# Reading a Binder Interface: Replacements Against a Winged Helix-Turn-Helix Domain

The target is the Ner winged helix-turn-helix DNA-binding domain-containing protein from Gammaproteobacteria.

Target sequence: MNHDQIKKALHDKGLTFTALAKASGKKYQTLTACSMRKVTSKPCALIIAAGLGMDVNEVFPDVEQYKSKSRKELTTGSLDKAKAALKKANLEVAVA

Starting binder sequence: SAMARAVMARILREGNPAVLAFYLDMLKADGPNMTLVGSPREFYRWLVEMQRRKARGEFDADD

Co-folded model of the target and the binder:
């Protein structure tokens, strides 16, 4: 996804880069830089993907550095994805 | 990193304290887990534009 697509998809979920910054403790400029491909930052990329409810490799297919091959990173990625899905499901019930 | 230092050197040479503060805030908070992409010149131009957007209050509008 490009920066405009990411921004639009976040807005469709009622989210902004400002909201992600507040919730995550990352700076707005770092999150937007990651979305614009001005930096690579796996923590920021994971936060953006979690906000979208997508896998980081779906959002950033162009960034090889986010394609983890280690067993630890794959296991951690799977846990983070499961946690994000559970939070999303709980949010959808609460916000109907 | 060599790129992060090259960007810093350019900011200091240009004498732009608002851009310096913006960049340092980013590095202090997120620097250990990020890598700058592109050339130092291209990154400096992006920093200037983003700092100007922040100064104009356009971060909320861009968001």
């Amino acid at each position: 996804m490009n920066h405009d697509q990411i921004k639009k998809a976040l807005h469709d979920k009622g989210l902004t880069f400002t909201a992600l910054a507040k919730a995550s403790g990352k700076k707005y400029q770092t999150l937007t830089a990651c979305s614009m491909r001005k930096v690579t930052s796996k923590p920021c990329a994971l936060i953006i993907a979690a906000g979208l409810g997508m896998d980081v490799n779906e959002v950033f297919p162009d960034v090889e550095q986010y394609k983890s091959k280690s067993r630890k990173e794959l296991t951690t990625g799977s846990l983070d994805k499961a946690k994000a899905a559970l939070k999303k499901a709980n949010l959808e019930v609460a916000v109907a | 990193s060599a790129m992060a230092r090259a960007v810093m050197a350019r900011i200091l040479r240009e004498g732009n304290p608002a851009v310096l503060a913006f960049y340092l805030d980013m590095l202090k908070a997120d620097g250990p887990n990020m890598t700058l992409v592109g050339s130092p010149r291209e990154f400096y131009r992006w920093l200037v534009e983003m700092q100007r957007r922040k100064a104009r209050g356009e971060f909320d509008a861009d968001d």

The structures and outcomes below all come from a computational model, not from measurements; they are likely, but nobody has verified them.

## Asp62Ser + Asp63Glu

This variant replaces Asp62, near the end of helix 4, with Ser, and its neighbour Asp63, in the C-terminal tail, with Glu. Predicted binding is about the same, so neither replacement is kept. Asp62 starts with a salt bridge to the target's Lys7, which the short, uncharged Ser cannot make. Asp63 begins with hydrogen bonds around the target's Phe17 and Thr18; Glu63 keeps only a backbone hydrogen bond to His11. The contacts do not explain why these losses cost so little.

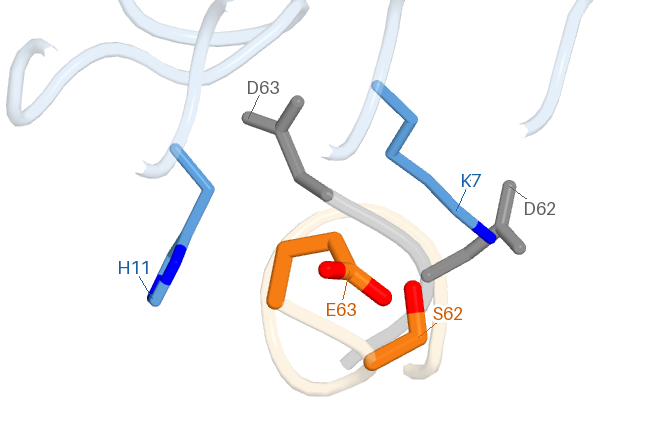
Close-up of Asp62Ser and Asp63Glu, with the old side chains gray, the new ones orange and the target's Lys7 and His11 blue. Here and below, any dashes link polar atoms that lie close in one sampled model; the description keeps to bonds found in a majority of the models.

## Asn33Asp + Asp60Glu

Here Asn33, in the loop after helix 2, becomes Asp, and Asp60, in helix 4, becomes Glu. The variant is predicted to strengthen binding, and both replacements are carried forward. Residue 33 keeps its backbone hydrogen bond to the target's Ser41 and its contact with Pro43, while the new Asp adds a salt bridge to Lys26. Glu60, like Asp60, only grazes Thr18. The added negative charge facing a lysine is a plausible reason for the gain, though the two replacements are not tested apart.

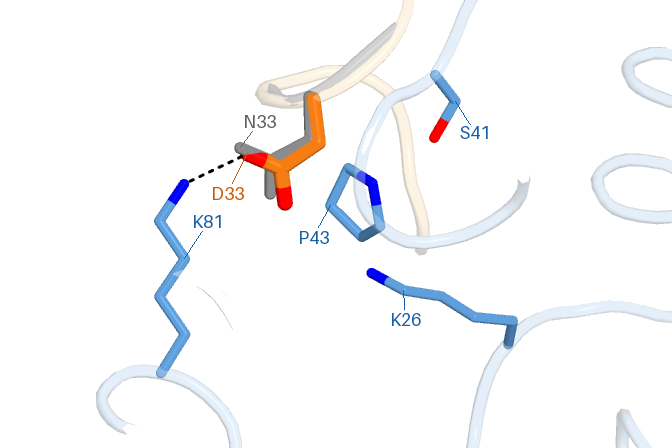
Close-up of Asn33Asp, with the target's Lys26, Ser41 and Pro43.

## Asp33Asn + Phe59Glu

This variant returns residue 33 to Asn and swaps Phe59, on helix 4, for Glu. By the model it is neither more nor less likely to bind, and the best design so far stands. Asn33 gives up the salt bridge to the target's Lys26 but keeps its other contacts. Glu59 still lies against Tyr28 and keeps a backbone hydrogen bond to it, losing only the contact with Gln29. The level result leaves the worth of the Lys26 salt bridge uncertain: either it matters little, or Glu59 makes up for its loss.

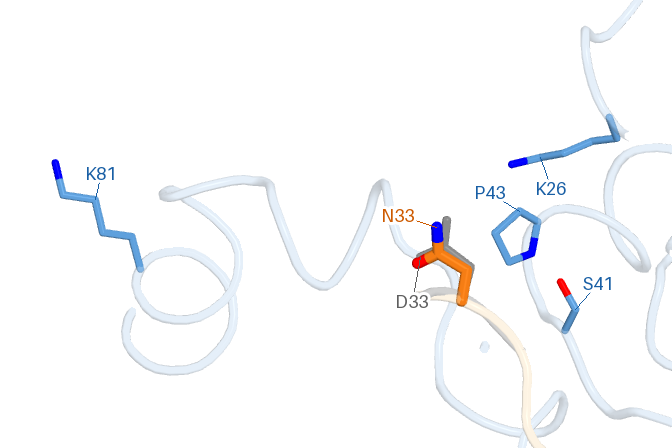
Close-up of Asp33Asn, with the target's Lys26, Ser41 and Pro43.

## Asp33Ile + Asp63Leu

Two acidic residues, Asp33 in the loop and Asp63 in the tail, give way to the greasy Ile and Leu. Predicted binding is far weaker, and the best design so far is unchanged. The model finds no dependable placement for this variant, so its new contacts cannot be read. What is at stake is clear from the old ones: the salt bridge to the target's Lys26 at residue 33, and the hydrogen bonds to Phe17 and Thr18 at residue 63. Neither new side chain has the charge or polarity to replace them, which probably contributes to the fall.

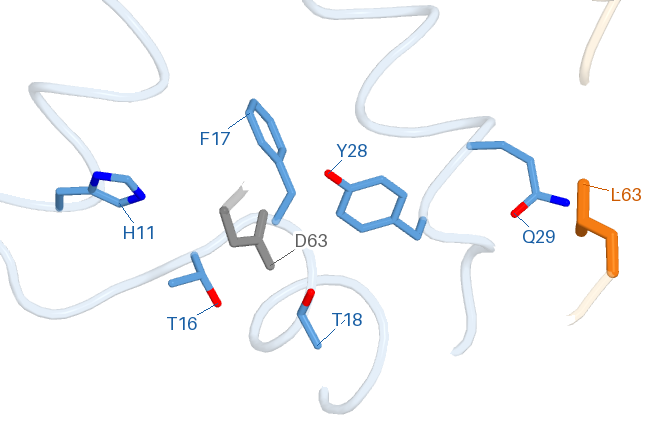
Close-up of Asp63Leu, the variant laid onto the earlier design's pose, with the target's His11, Phe17, Thr18 and Tyr28.

## Val37Phe + Glu60Val

Val37, in the loop before helix 3, becomes the much larger Phe, while Glu60 on helix 4 becomes Val. The model rates this variant far less likely to bind, and neither replacement is kept. Val37 pairs backbone to backbone with the target's Lys38 and sets its side chain against Lys38 and Val39. Again no reliable pose emerges. Phe may simply be too bulky for this spot, but the loss of Glu60's charge comes with it, so the blame cannot be assigned.

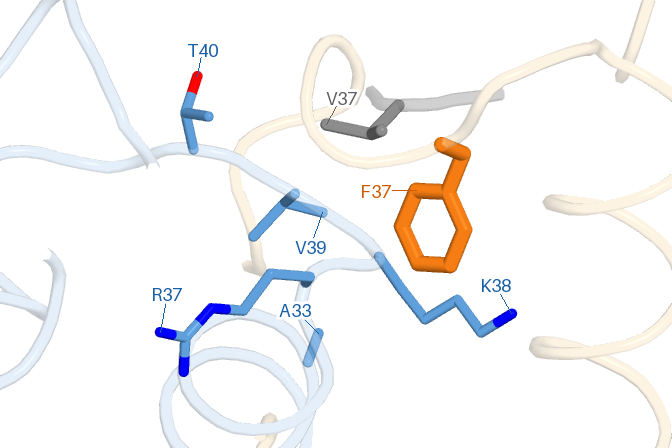
Close-up of Val37Phe, the variant laid onto the earlier design's pose, with the target's Lys38, Val39 and Thr40.

## Thr35Ile + Trp46Tyr

Thr35, in the same loop, becomes Ile, and Trp46, on helix 3, becomes Tyr. This variant is predicted to strengthen binding by a large margin, and it becomes the best design so far with both replacements. Ile35 keeps its backbone pairing with the target's Thr40. Tyr46 still covers Ala33, Met36 and Lys38, as Trp did, and now also hydrogen-bonds to Thr32 and to the backbone of Gln29 and Ala33. An aromatic ring that also carries a hydroxyl seems to suit this mixed surface, although Ile35 may share the credit.

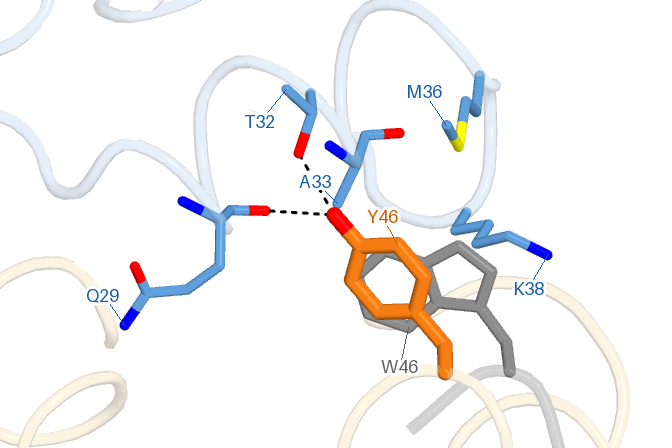
Close-up of Trp46Tyr, with the target's Gln29, Thr32, Ala33, Met36 and Lys38.

## Asp30Ser + Tyr46Arg

Asp30, on helix 2, is replaced by Ser, and the newly placed Tyr46 by Arg. Predicted binding is much weaker, so Asp30 and Tyr46 both stay. Asp30 holds the target's Lys26 through a salt bridge and also hydrogen-bonds to Thr30 and the backbone of Lys27. The variant has no trustworthy pose to compare. Still, the two replacements remove a negative charge and add a positive one beside a lysine-rich surface, a change in charge that likely works against binding.

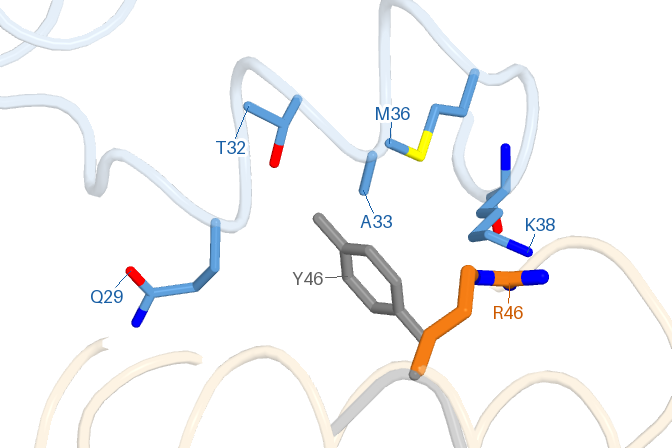
Close-up of Tyr46Arg, the variant laid onto the earlier design's pose, with the target's Gln29, Thr32, Ala33, Met36 and Lys38.

## Met34Asp + Asp63Glu

Met34, in the loop after helix 2, becomes Asp, and Asp63 becomes Glu once more. The variant is far less likely to bind, by the model, and is set aside. Met34 rests on the target's Val39; Asp34 instead reaches Pro43 and makes a backbone hydrogen bond to Ser41. Glu63 keeps its bonds to Thr16 and Thr18 but not the one to the backbone of Thr18. The whole binder shifts, and Asp30 loses its salt bridge to Lys26. Putting a charged side chain where a greasy one met Val39 may be part of the cause.

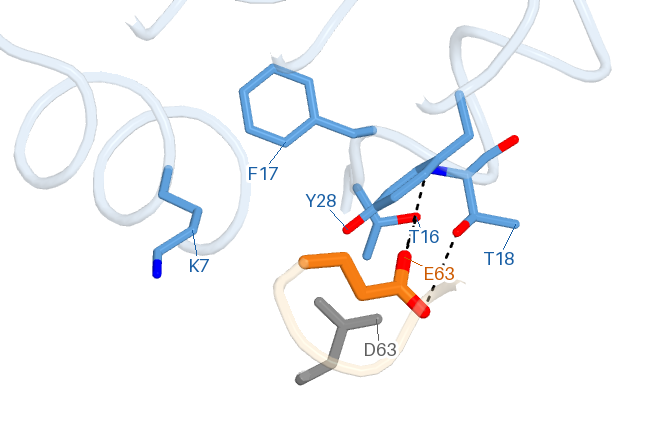
Close-up of Asp63Glu, the old binder laid onto the new pose, with the target's Lys7, Thr16, Phe17, Thr18 and Tyr28.

## Leu36Asp + Phe43Ile

Leu36, in the loop, becomes Asp, and Phe43, on helix 3, becomes Ile. Predicted binding drops sharply, and the best design so far holds its place. Leu36 is only at the fringe of the target's Lys38 and Val39, and Asp36 is no closer. Phe43 does more, lying against both residues, and Ile43 keeps no lasting contact with either. Tyr46 also loses its hydrogen bond to Thr32. The smaller, ringless Ile probably covers too little surface, though Asp36 may add to the harm.

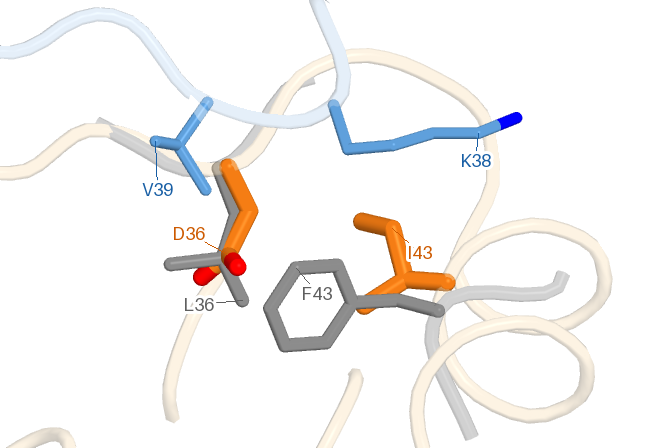
Close-up of Leu36Asp and Phe43Ile, with the target's Lys38 and Val39.

## Val37Ala + Arg53Glu

This time Val37 shrinks to Ala, and Arg53, on helix 3, becomes Glu. The result is predicted to weaken binding severely, and both original residues remain. Ala37 preserves the backbone pairing with the target's Lys38 but loses the side-chain contact with Lys38 and Val39. Glu53 keeps a hydrogen bond to Tyr28 and even gains a salt bridge to Lys7. That gain does not rescue the variant; the lost bulk at residue 37 is one likely reason.

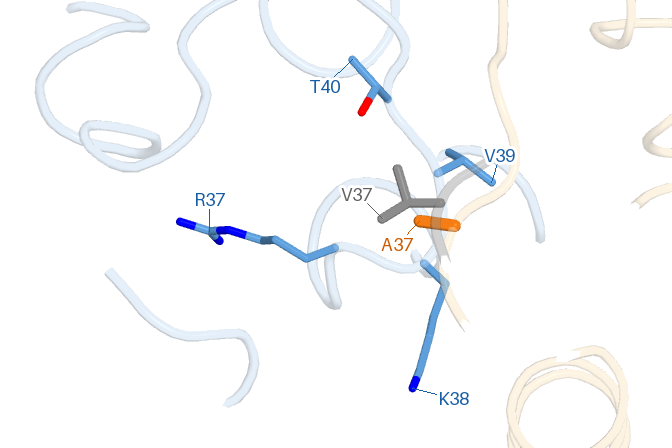
Close-up of Val37Ala, with the target's Lys38, Val39 and Thr40.

## Ile35Phe + Phe43Ala

Ile35 is enlarged to Phe, and Phe43 is cut back to Ala. By the model, binding is far weaker, and neither replacement is adopted. Phe35 keeps the backbone pairing with the target's Thr40, but Ala43 leaves Lys38 and Val39 uncovered. Tyr46 also loses its hydrogen bonds to Thr32 and to the backbone of Gln29 and Ala33. The missing aromatic surface at residue 43 offers a reasonable explanation, with Phe35 a possible contributor.

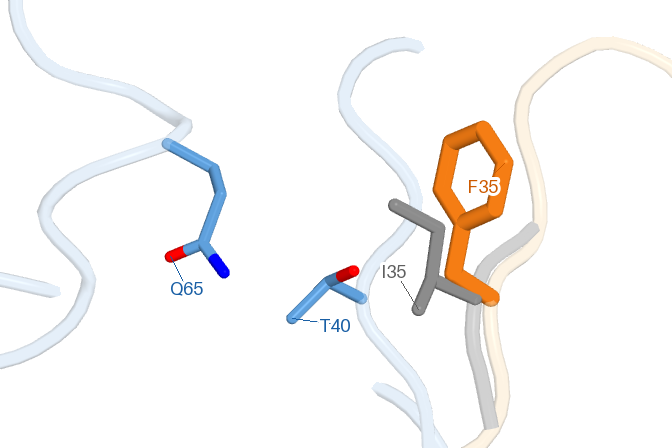
Close-up of Ile35Phe, with the target's Thr40 and Gln65.

## Met50Asn + Asp62Ile

Met50, on helix 3, becomes Asn, and Asp62, on helix 4, becomes Ile. The model puts this variant far below the best design so far, which is retained. Met50 sits against the target's Tyr28 and Gln29, whereas Asn50 hardly meets Gln29 and Thr32. At residue 62, the backbone hydrogen bond to Lys7 disappears. The shorter, polar Asn probably fills the space beside Tyr28 poorly, but the loss at Lys7 may matter too.

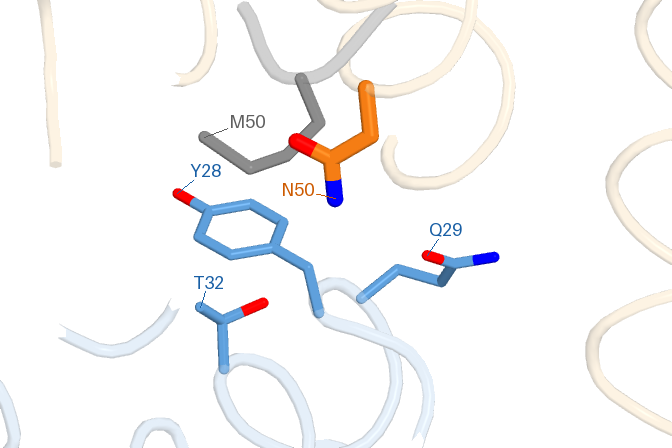
Close-up of Met50Asn, with the target's Tyr28, Gln29 and Thr32.

## Asp30Ser + Met50Ala

Ser again replaces Asp30, now together with Ala in place of Met50. Predicted binding is far weaker, and both replacements are dropped. This time the pose can be read: Ser30 loses the salt bridge to the target's Lys26 and the hydrogen bonds to Thr30 and the backbone of Lys27, while Ala50 no longer reaches Tyr28 or Gln29. Tyr46 loses its hydrogen bonds as well. Losing a charged anchor and a greasy contact together plausibly accounts for the fall, without showing which counts more.

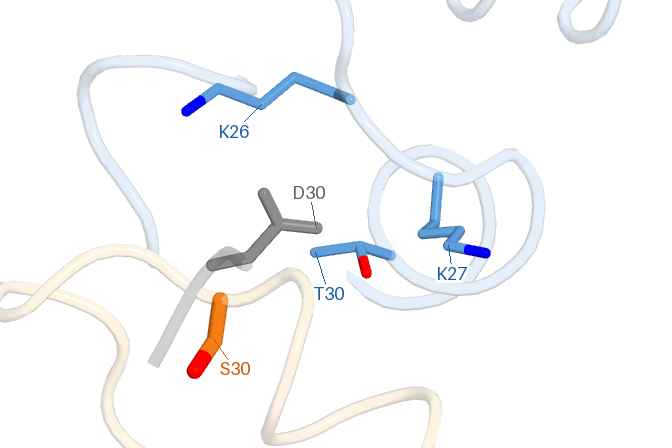
Close-up of Asp30Ser, with the target's Lys26, Lys27 and Thr30.

## Asp25Gly + Asp63Glu

Asp25, on helix 2, becomes Gly, which has no side chain, and Asp63 becomes Glu. This variant is much less likely to bind, by the model, and the best design so far is untouched. Asp25 forms a salt bridge to the target's Lys27; Gly25 scarcely meets that residue. Glu63 exchanges its hydrogen bonds to Thr16 and Thr18 for a salt bridge to Lys7 and a backbone pairing with Phe17. The lost charge opposite Lys27 is a likely factor, though not an isolated one.

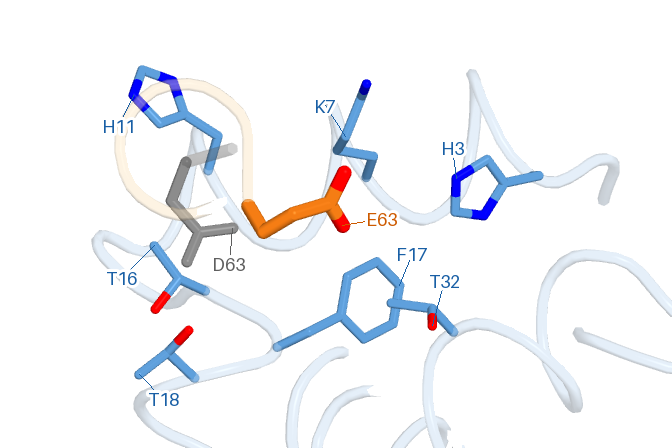
Close-up of Asp63Glu, with the target's Lys7, His11, Thr16, Phe17 and Thr18.

## Phe22Met + Leu36Arg

Phe22, on helix 2, becomes Met, and Leu36, in the loop, becomes Arg. Binding is predicted to be far weaker, so neither change is carried forward. Met22 still lies on the target's Gln29 and even adds a backbone hydrogen bond to it. Arg36 stays at the edge of Lys38 and Val39, as Leu36 does. In the tail, Asp63 loses its contacts with Thr16. These modest changes do not explain so large a drop, though a positive charge near Lys38 may be unwelcome.

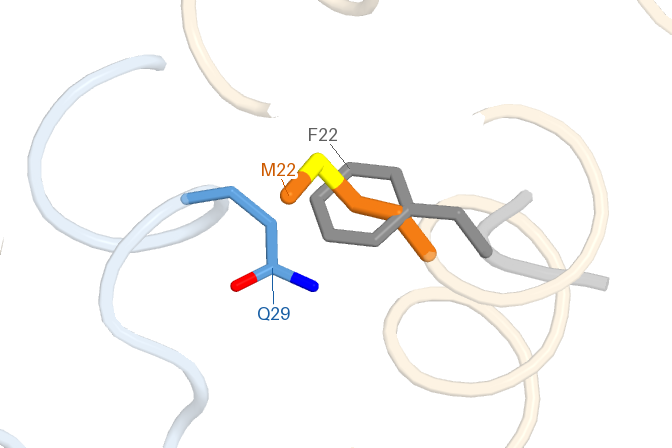
Close-up of Phe22Met, with the target's Gln29.

## Phe59Tyr + Glu60Met

On helix 4, Phe59 becomes Tyr and its neighbour Glu60 becomes Met. Despite how mild this looks, predicted binding is far weaker, and Phe59 and Glu60 stay. Tyr59 contacts the target's Tyr28 and Gln29 and hydrogen-bonds to both, and Met60 touches Tyr28 as well as Thr18. Only Met50's contact with Gln29 is lost. The contacts therefore do not explain the result, a reminder that a longer list of contacts does not guarantee a better prediction.

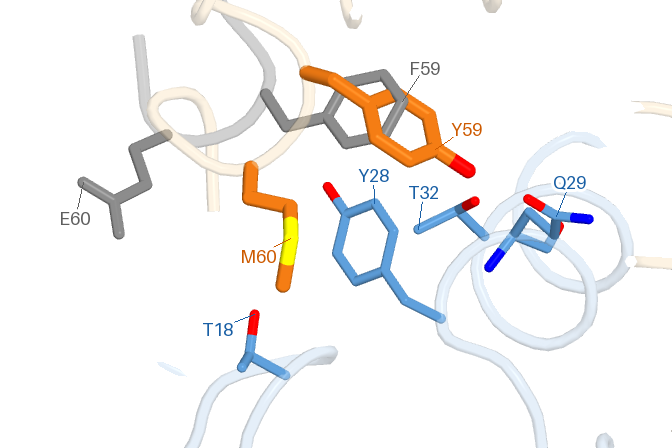
Close-up of Phe59Tyr and Glu60Met, the old binder laid onto the new pose, with the target's Thr18, Tyr28 and Gln29.

## Asp25Asn + Asp63Glu

Asp25 now becomes Asn, again alongside Asp63Glu. The variant is predicted to weaken binding, plainly but less severely than Asp25Gly did with the same partner. Neither replacement is kept. Asn25, close to Asp in size but uncharged, loses the salt bridge to the target's Lys27. Glu63 forms one to Lys7 but gives up its bonds to Thr16 and Thr18. Since the two variants differ only at residue 25, the model favors Asn over Gly there, perhaps because Asn keeps a polar side chain.

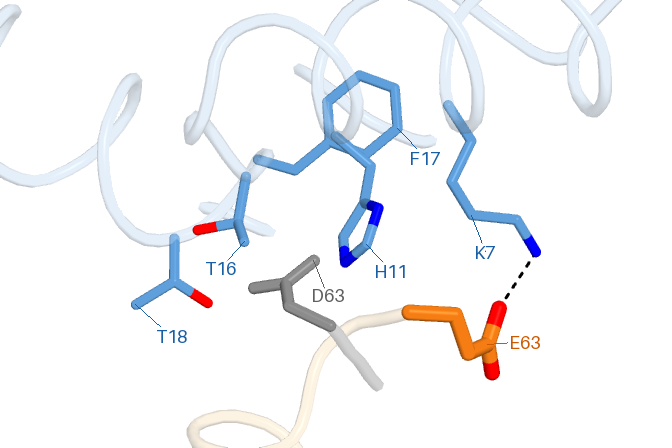
Close-up of Asp63Glu, with the target's Lys7, His11, Thr16, Phe17 and Thr18.

## Val37Leu + Met50Asn

Val37 becomes the slightly larger Leu, and Met50 becomes Asn. Predicted binding is again far weaker, and the best design so far is kept. Leu37 retains every contact Val37 has with the target's Lys38 and Val39 and adds Thr40. Asn50 still meets Gln29 but loses Tyr28. Replacing a greasy side chain with a polar one beside Tyr28 may hurt, yet the contacts alone do not account for the size of the fall.

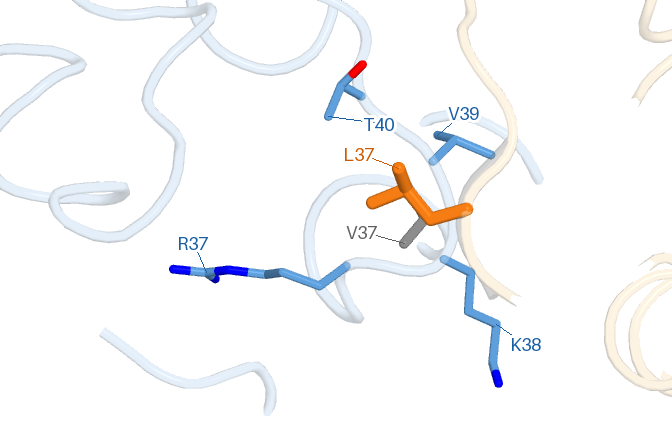
Close-up of Val37Leu, with the target's Lys38, Val39 and Thr40.

## The final design

The overall best is the variant that introduced Thr35Ile and Trp46Tyr on top of Asn33Asp and Asp60Glu. Its predicted binding is far stronger than that of the starting design.

Final binder sequence: SAMARAVMARILREGNPAVLAFYLDMLKADGPDMILVGSPREFYRYLVEMQRRKARGEFEADD

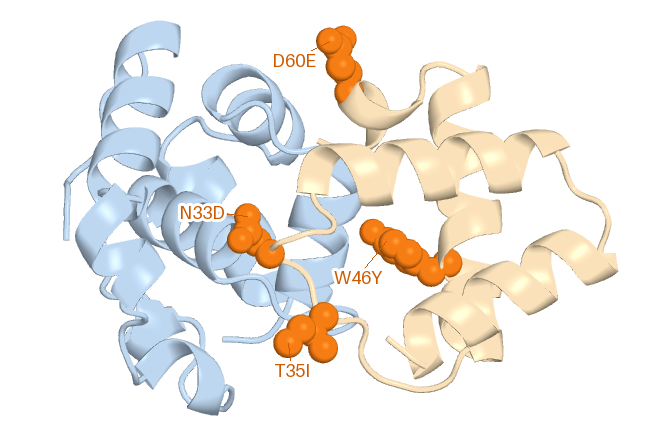
The whole final complex, with the target pale blue, the binder pale orange and the side chains that differ from the start shown as orange spheres.

## What this target wants from a binder

The predictions favor negative charge on helix 2, facing the target's lysines. Asp30 meets Lys26 and Asp25 meets Lys27, and every variant that removes either charge falls, though always with a second replacement. Asp33 arrives with a gain, but its worth is less certain: returning it to Asn alongside Phe59Glu changes little, and in the final design it touches only Pro43.

Around Lys38 and Val39, the predictions favor a snug, greasy surface. Val37 fares best as it is, since variants with Ala, Leu or Phe there all fall far. Phe43 looks worth keeping, as both smaller replacements lose its contacts. Met34 also appears to suit Val39, and Leu36 is best left uncharged, on thinner evidence.

On helix 3, residue 46 favors an aromatic side chain that can also hydrogen-bond, and Tyr is the best found. Met50 favors staying large and greasy against Tyr28 and Gln29. In the loop, Ile35 comes with the largest gain, shared with Tyr46, while a variant with Phe there falls.

Toward the C-terminus, Asp63 favors staying acidic and short: Glu never brings a gain, and the variant with Leu falls far. Phe59 and Glu60 are best left alone, for reasons the contacts do not reveal.

What to avoid, then, is removing acids that face lysines, adding positive charge near Lys38, and trimming or overfilling the greasy contacts. Because the replacements were made in pairs, most of these lessons remain inferences, and single replacements would be the clearest way to test them.